# A nanobody against the ATP-cone domain of NrdR

The target was the ATP-cone domain of the transcriptional repressor NrdR from Anaeromyxobacter sp. The nanobody's site lay mainly on its helices, with further residues in strands and loops. All structures and outcomes here came from computation, and none was measured.

Target sequence: PQVVKKDGRREAFDRAKIVEGVATACQKRPVSTEQVEALVSAVERQVQELGEREIRTTVIGEAVMQRLRTLDEVAYVRFASVYRAFRDVGE

Starting nanobody: EVQLVESGGGLVQPGRSLTLSCAASGSTFSGAVMGWYRQAPGKQRELVAAIWFLFTDYADSVKGRFTISRDNAKNSIYLQMNSLRPEDTALYYCARARPFTPEFPYWGQGTQVTVSS

The two are predicted to dock like this:
């Protein structure tokens, strides 16, 4: 699906960007590369199962947040502290 | 040590375009919030655009005209500036946030953009 950014621009869904963001949040945490990949695959499946041609970046961000919270609370806090700054601007 | 080197500034006529580049070096680049700030003479520095993995944000004054992008392989971010106006004249700085915060303590030297007839 196309990803609709906050400013209305569209780009293709890029799994690598999500992996990068999650992996960064998990640095120096007891979280394996396999766990990161599994999380991102679950987000990807969730997005695909919505069946929408276009999805907002916040759908992806919330899906990542939800899963990080159960995976590793420190990684969740790291991701959330940045994500909230982007989510809240203008909304 | 984080080093940020801006380039691409110059003198252009109103309505024209410029692309600014920022090469980052030092500690881990990927995953950090990166952004562009600008400072016009006599004004406070203002955020122009920010990028974090799939998220972007822009100042209202530049929405629709400017586009921030990131190339992690080159450790670089870019600012495509279209439909430039005289009020876009400023010193443009590349900035990088502390890990896991939206606070920007790391700055480049700036590249001057002048929009004038």
């Amino acid at each position: 699906p196309q990803v609709v950014k906050k400013d209305g621009r569209r780009e293709a869904f890029d799994r690598a960007k999500i992996v990068e963001g999650v992996a960064t949040a998990c640095q120096k945490r007891p979280v394996s590369t396999e766990q990161v990949e599994a999380l991102v695959s679950a987000v990807e499946r969730q997005v695909q199962e919505l069946g929408e041609r276009e999805i907002r970046t916040t759908v992806i961000g919330e899906a990542v947040m939800q899963r990080l919270r159960t995976l590793d609370e420190v990684a969740y806090v790291r991701f959330a502290s940045v994500y909230r700054a982007f989510r809240d601007v203008g909304e | 040590e984080v080093q940020l080197v801006e380039s691409g500034g110059g003198l252009v006529q109103p309505g024209r375009s410029l692309t600014l580049s920022c090469a980052a070096s030092g500690s881990t680049f990927s995953g950090a919030v990166m952004g562009w700030y600008r400072q016009a003479p006599g004004k406070q520095r203002e955020l122009v655009a920010a990028i974090w993995f799939l998220f972007t944000d822009y100042a209202d004054s530049v929405k629709g005209r400017f586009t921030i992008s990131r190339d992690n392989a080159k450790n670089s971010i870019y600012l495509q500036m279209n439909s430039l106006r005289p009020e876009d004249t400023a010193l443009y700085y590349c900035a990088r946030a502390r890990p896991f915060t939206p606070e920007f303590p790391y700055w480049g030297q700036g590249t001057q953009v002048t929009v004038s007839s």

Residues were numbered sequentially along each chain, without an antibody numbering scheme. Each candidate was built on the running best and compared with it.

## CDR2 against the target helices

The first candidate had proline in place of Phe55, a CDR2 residue that lay against target Thr57, Tyr83 and Phe86. The predicted verdict was a greatly impaired binder. No reliable pose emerged, but losing the ring and constraining the backbone could both have mattered.

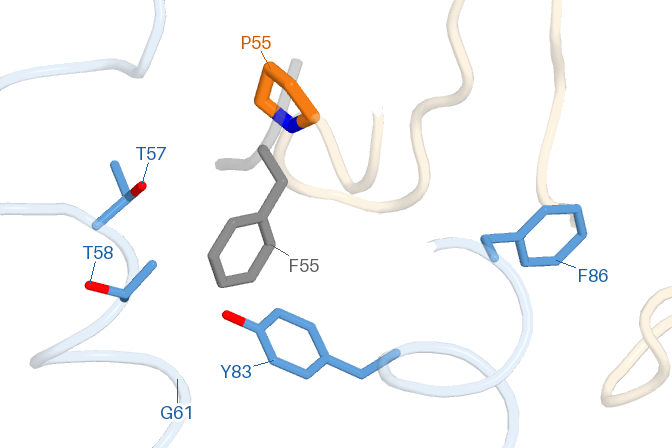
Proline (orange) in place of Phe55 (gray), with target residues including Thr57, Tyr83 and Phe86 in blue. These views use one predicted model apiece and draw its polar contacts as dashes; the text follows the consensus of the predictions, so the two can differ.

Next came lysines in place of Phe55 and Tyr58, the latter having touched target Asp7 and hydrogen-bonded to target Arg9. With these swaps, engagement was predicted to be impaired. Lys55 bonded to the backbone of target Tyr83 but left Thr57, while Lys58 formed a salt bridge with target Glu91 close to the positive Arg9. Repulsion and lost packing may have outweighed the new bonds.

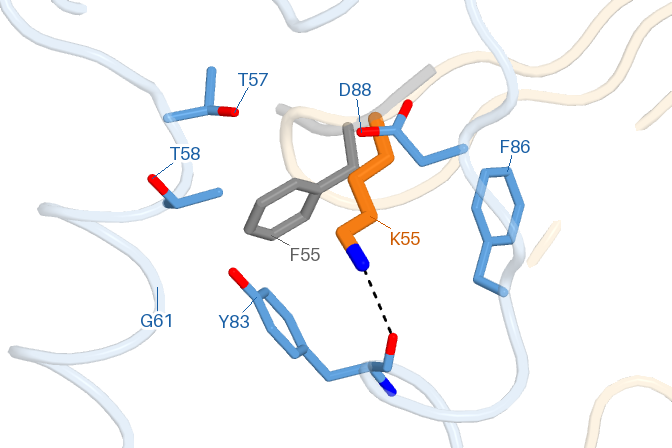
Lysine in place of Phe55, with target Thr57, Tyr83, Phe86 and Asp88.

Another candidate put tyrosine in place of CDR2's Phe53, which had rested on target Lys17, Ile18, Gly21 and Phe79. This variant was predicted to bind better and became the running best. Tyr53 lay over target Glu20 and Gly21 and hydrogen-bonded to Thr24, while the binder's Phe55 gained target Gly61. Glycine leaves room for a flat ring on a helix, and the hydroxyl probably helped anchor it there.

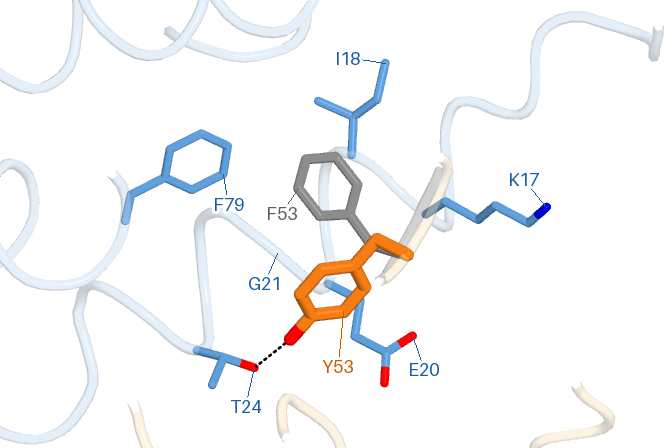
Tyrosine in place of Phe53, with target Glu20, Gly21, Thr24 and Phe79.

## Around target Phe86

Proline in place of CDR1's Val33 came with isoleucine in place of CDR2's Leu54. The valine had touched target Phe86, and the leucine had met target Thr57 and Ile60, its backbone bonding to Lys5. The variant was expected to have about the same affinity and was not carried forward. Those contacts survived, and added ones with target Val82, Lys17 and Ile18 brought no evident benefit.

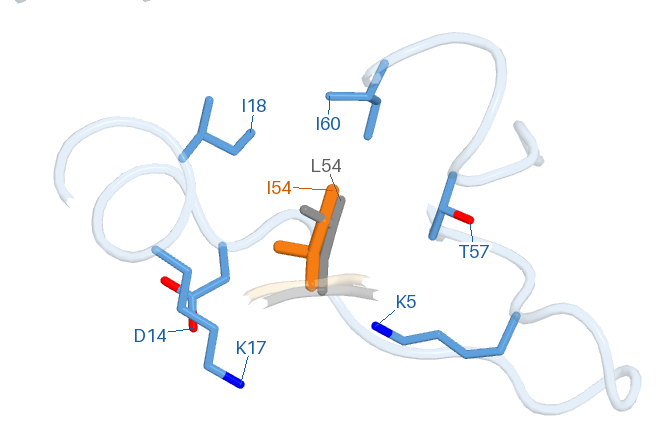
Isoleucine in place of Leu54, with target Lys5, Lys17, Ile18, Thr57 and Ile60.

Lysine in place of CDR2's Asp57 was paired with serine in place of CDR3's Thr101. The aspartate had touched target Phe86 and formed a salt bridge with Lys6, whereas the threonine only grazed target Val82. Predicted binding improved slightly, and both swaps were kept. Lys57 gave up the bridge, bonded to the backbone of target Ala85 and lay against Phe86 and Val89, while Ser101 stayed peripheral. Lysine's reach may have helped, though neither swap was tested alone.

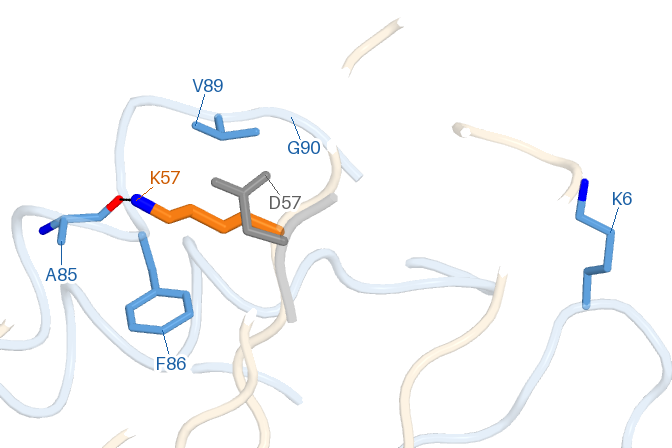
Lysine in place of Asp57, with target Lys6, Ala85, Phe86 and Val89.

One candidate combined methionine in place of Ala50, alanine in place of Ile51 and arginine in place of Tyr53. Ala50 had contacted target Phe86, Ile51 had merely brushed it, and Tyr53 had spanned target Glu20, Gly21 and Thr24. Modelled in complex, the variant seemed a far weaker binder. Yet Arg53 kept those partners and added a salt bridge to target Glu20, and Met50 reached target Ala85. The contacts did not readily explain the loss, although the binder's Asp60 now approached the similarly charged target Glu91.

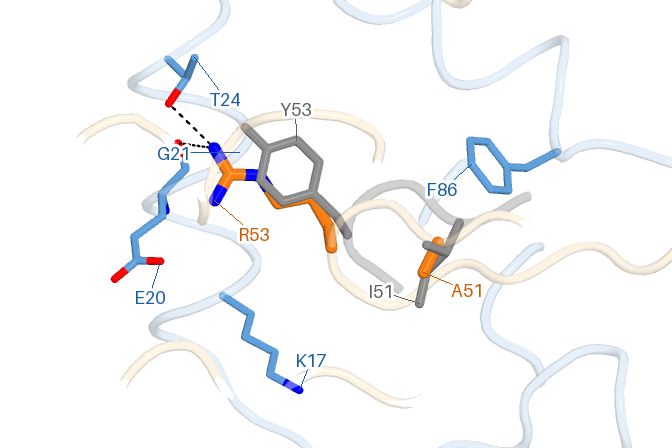
Arginine in place of Tyr53 and alanine in place of Ile51, with target Glu20, Thr24 and Phe86.

Then came leucine in place of CDR1's Ser30, methionine in place of Ile51 and isoleucine in place of Phe55. Ser30 had hydrogen-bonded to target Glu20, Ile51 had skimmed target Phe86, and Phe55 by now sat among target Thr57, Gly61, Phe79, Tyr83 and Phe86. The computed verdict was a severely impaired binder. Leu30 still met target Glu20, but Ile55 retained only target Tyr83 and Phe86, and Tyr53 shifted and lost its hydrogen bond. The smaller, branched residue at 55 may have filled the ring's space poorly.

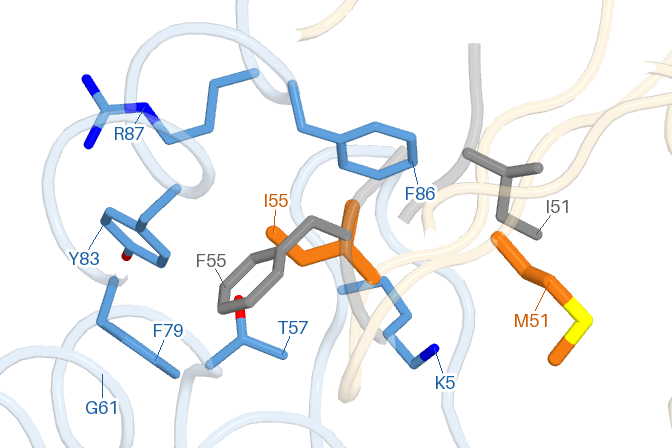
Isoleucine in place of Phe55 and methionine in place of Ile51, with target Thr57, Phe79, Tyr83 and Phe86.

## CDR3 and CDR1

Glutamine in place of Ser101 altered a residue that scarcely reached target Val82. Engagement was predicted to be preserved, and the running best kept its serine. Glutamine made equally little contact, suggesting that this side chain contributed little.

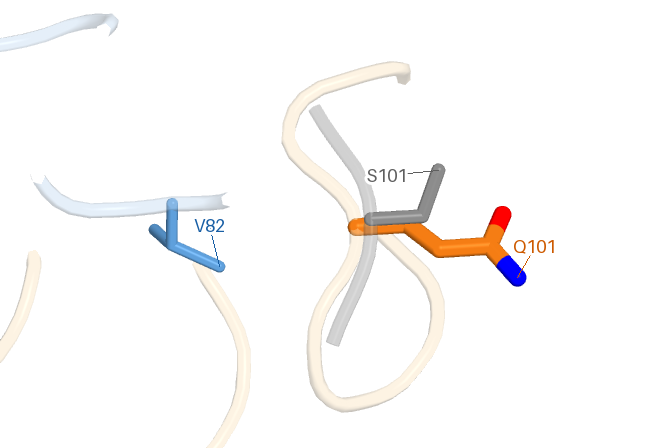
Glutamine in place of Ser101, with target Val82.

The next candidate carried leucine in place of Val33, glutamate in place of Arg98 and leucine in place of Pro99. Val33 had touched target Phe86, while the two CDR3 residues had no lasting target partner. It was predicted to bind slightly better, and all three swaps entered the running best. Leu33 covered target Val82 as well as Phe86, Leu99 reached target Thr24, and Glu98 remained unengaged. The added nonpolar packing plausibly helped, but no single swap could be credited.

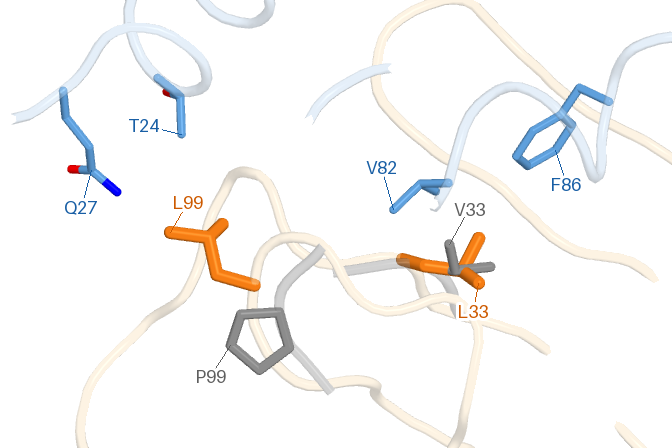
Leucines in place of Val33 and Pro99, with target Thr24, Gln27, Val82 and Phe86.

Phenylalanine in place of Leu33 came with glutamate in place of Leu54. The former leucine had lain on target Val82 and Phe86, the latter on target Lys17, Thr57 and Ile60. This variant was expected to lose much affinity. Its placement was uncertain, leaving crowding at 33 and a charge against target Ile60 as possible causes only.

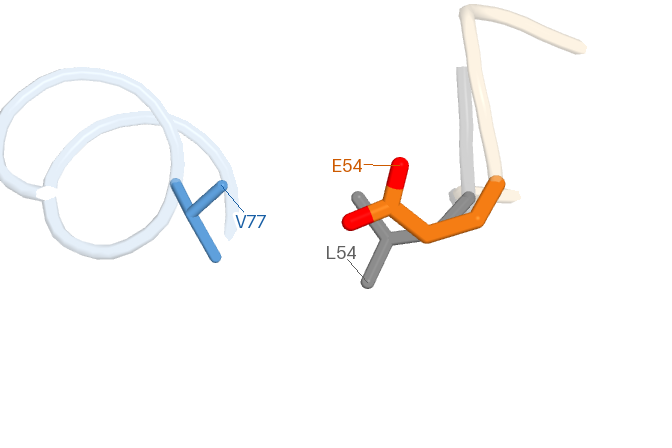
Glutamate in place of Leu54, with the old binder laid onto the new pose and target Val77 drawn.

## The aromatic side chains of CDR2 and CDR3

Glutamine in place of Tyr53 accompanied valine in place of Phe100. Both rings had met target Thr24, and Phe100 also touched target Ala25, Gln27 and Arg78. Predicted binding worsened greatly. The complex could not be modelled with confidence, perhaps because two broad packing surfaces had gone at once.

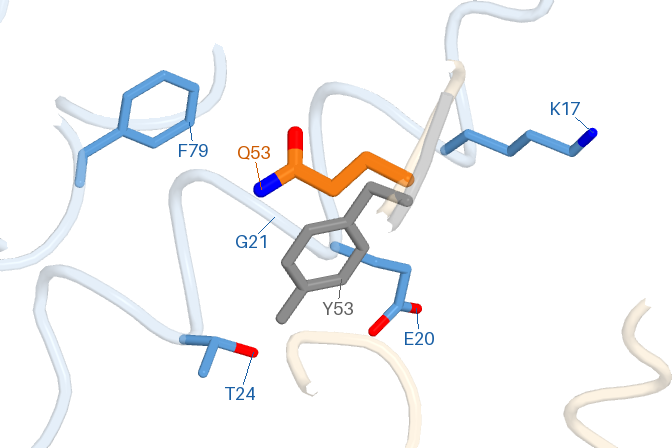
Glutamine in place of Tyr53, with target Glu20, Gly21 and Thr24.

Tyrosine in place of Phe55 added a hydroxyl to the ring lying between target Thr57 and Gly61 and the target's aromatic cluster. In the model, this seemed a weaker binder. Tyr55 hydrogen-bonded to the backbone of target Gly61 but lost Phe79. The new bond probably did not repay the cost of fitting a polar group into a largely nonpolar space.

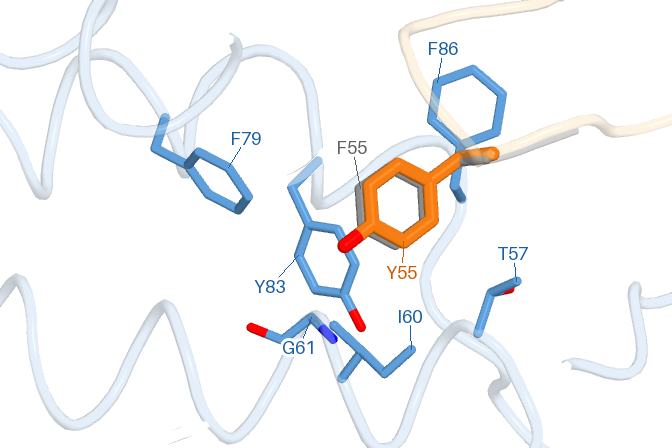
Tyrosine in place of Phe55, with target Gly61, Phe79, Tyr83 and Phe86.

Another candidate had phenylalanine in place of Tyr53, isoleucine in place of Leu54 and asparagine in place of Lys57. Tyr53 had bonded to target Thr24, Leu54 had rested near target Ile60, and Lys57 had bonded to the backbone of target Ala85. The predicted verdict was an impaired binder. Both hydrogen bonds vanished, although all three positions still touched the target. Those losses seemed the likelier cause, since Ile54 had earlier appeared in a neutral candidate.

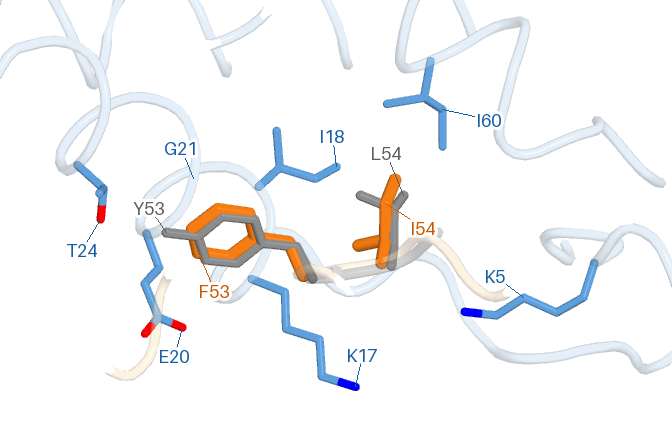
Isoleucine in place of Leu54 and phenylalanine in place of Tyr53, with target Ile18, Gly21, Thr24 and Ile60.

Proline in place of Tyr53 was combined with tyrosine in place of Thr56. Tyr53 had covered target Glu20, Gly21 and Thr24, while Thr56 only grazed target Lys5, Lys6 and Phe86. With these swaps, engagement was predicted to be greatly impaired. Pro53 kept only target Glu20, Tyr56 met target Lys5, and Leu54 lost target Thr57 and Ile60, suggesting that the loop had shifted.

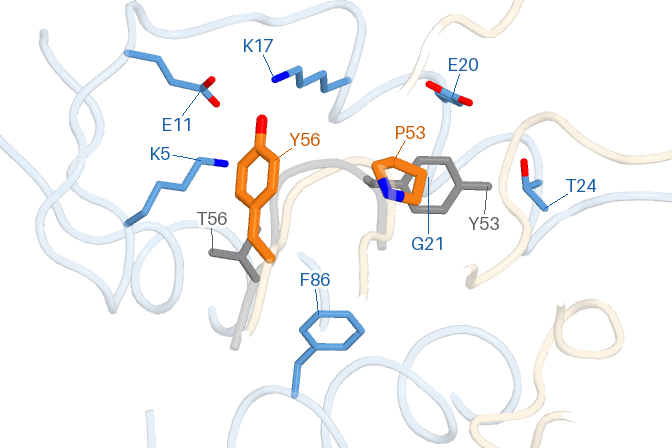
Proline in place of Tyr53 and tyrosine in place of Thr56, with target Lys5, Glu20, Gly21 and Thr24.

## The interface as a whole

The overall best carried Leu33, Tyr53, Lys57, Glu98, Leu99 and Ser101. It was predicted to bind far better than the start, with a confidently modelled interface.

Final nanobody: EVQLVESGGGLVQPGRSLTLSCAASGSTFSGALMGWYRQAPGKQRELVAAIWYLFTKYADSVKGRFTISRDNAKNSIYLQMNSLRPEDTALYYCARAELFSPEFPYWGQGTQVTVSS

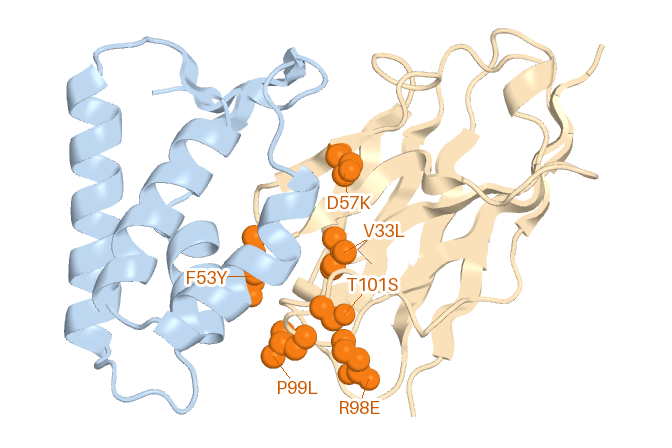
The final complex, with the target pale blue, the binder pale orange and the changed side chains as orange spheres.

The predictions favored a nonpolar core, with the binder's Trp52 and Phe55 against target Phe79, Tyr83 and Phe86, flanked by aliphatic side chains at 33 and 54. Trp52 was never varied, and every candidate that replaced Phe55 fared worse. Around target Thr24, they favored a hydrogen-bonding tyrosine at binder position 53. Support for Lys57, Leu99 and Phe100 was less direct, coming from combined swaps. They argued against proline at 53 or 55, charge at 54 or 55, and trading aromatic packing for extra polar bonds.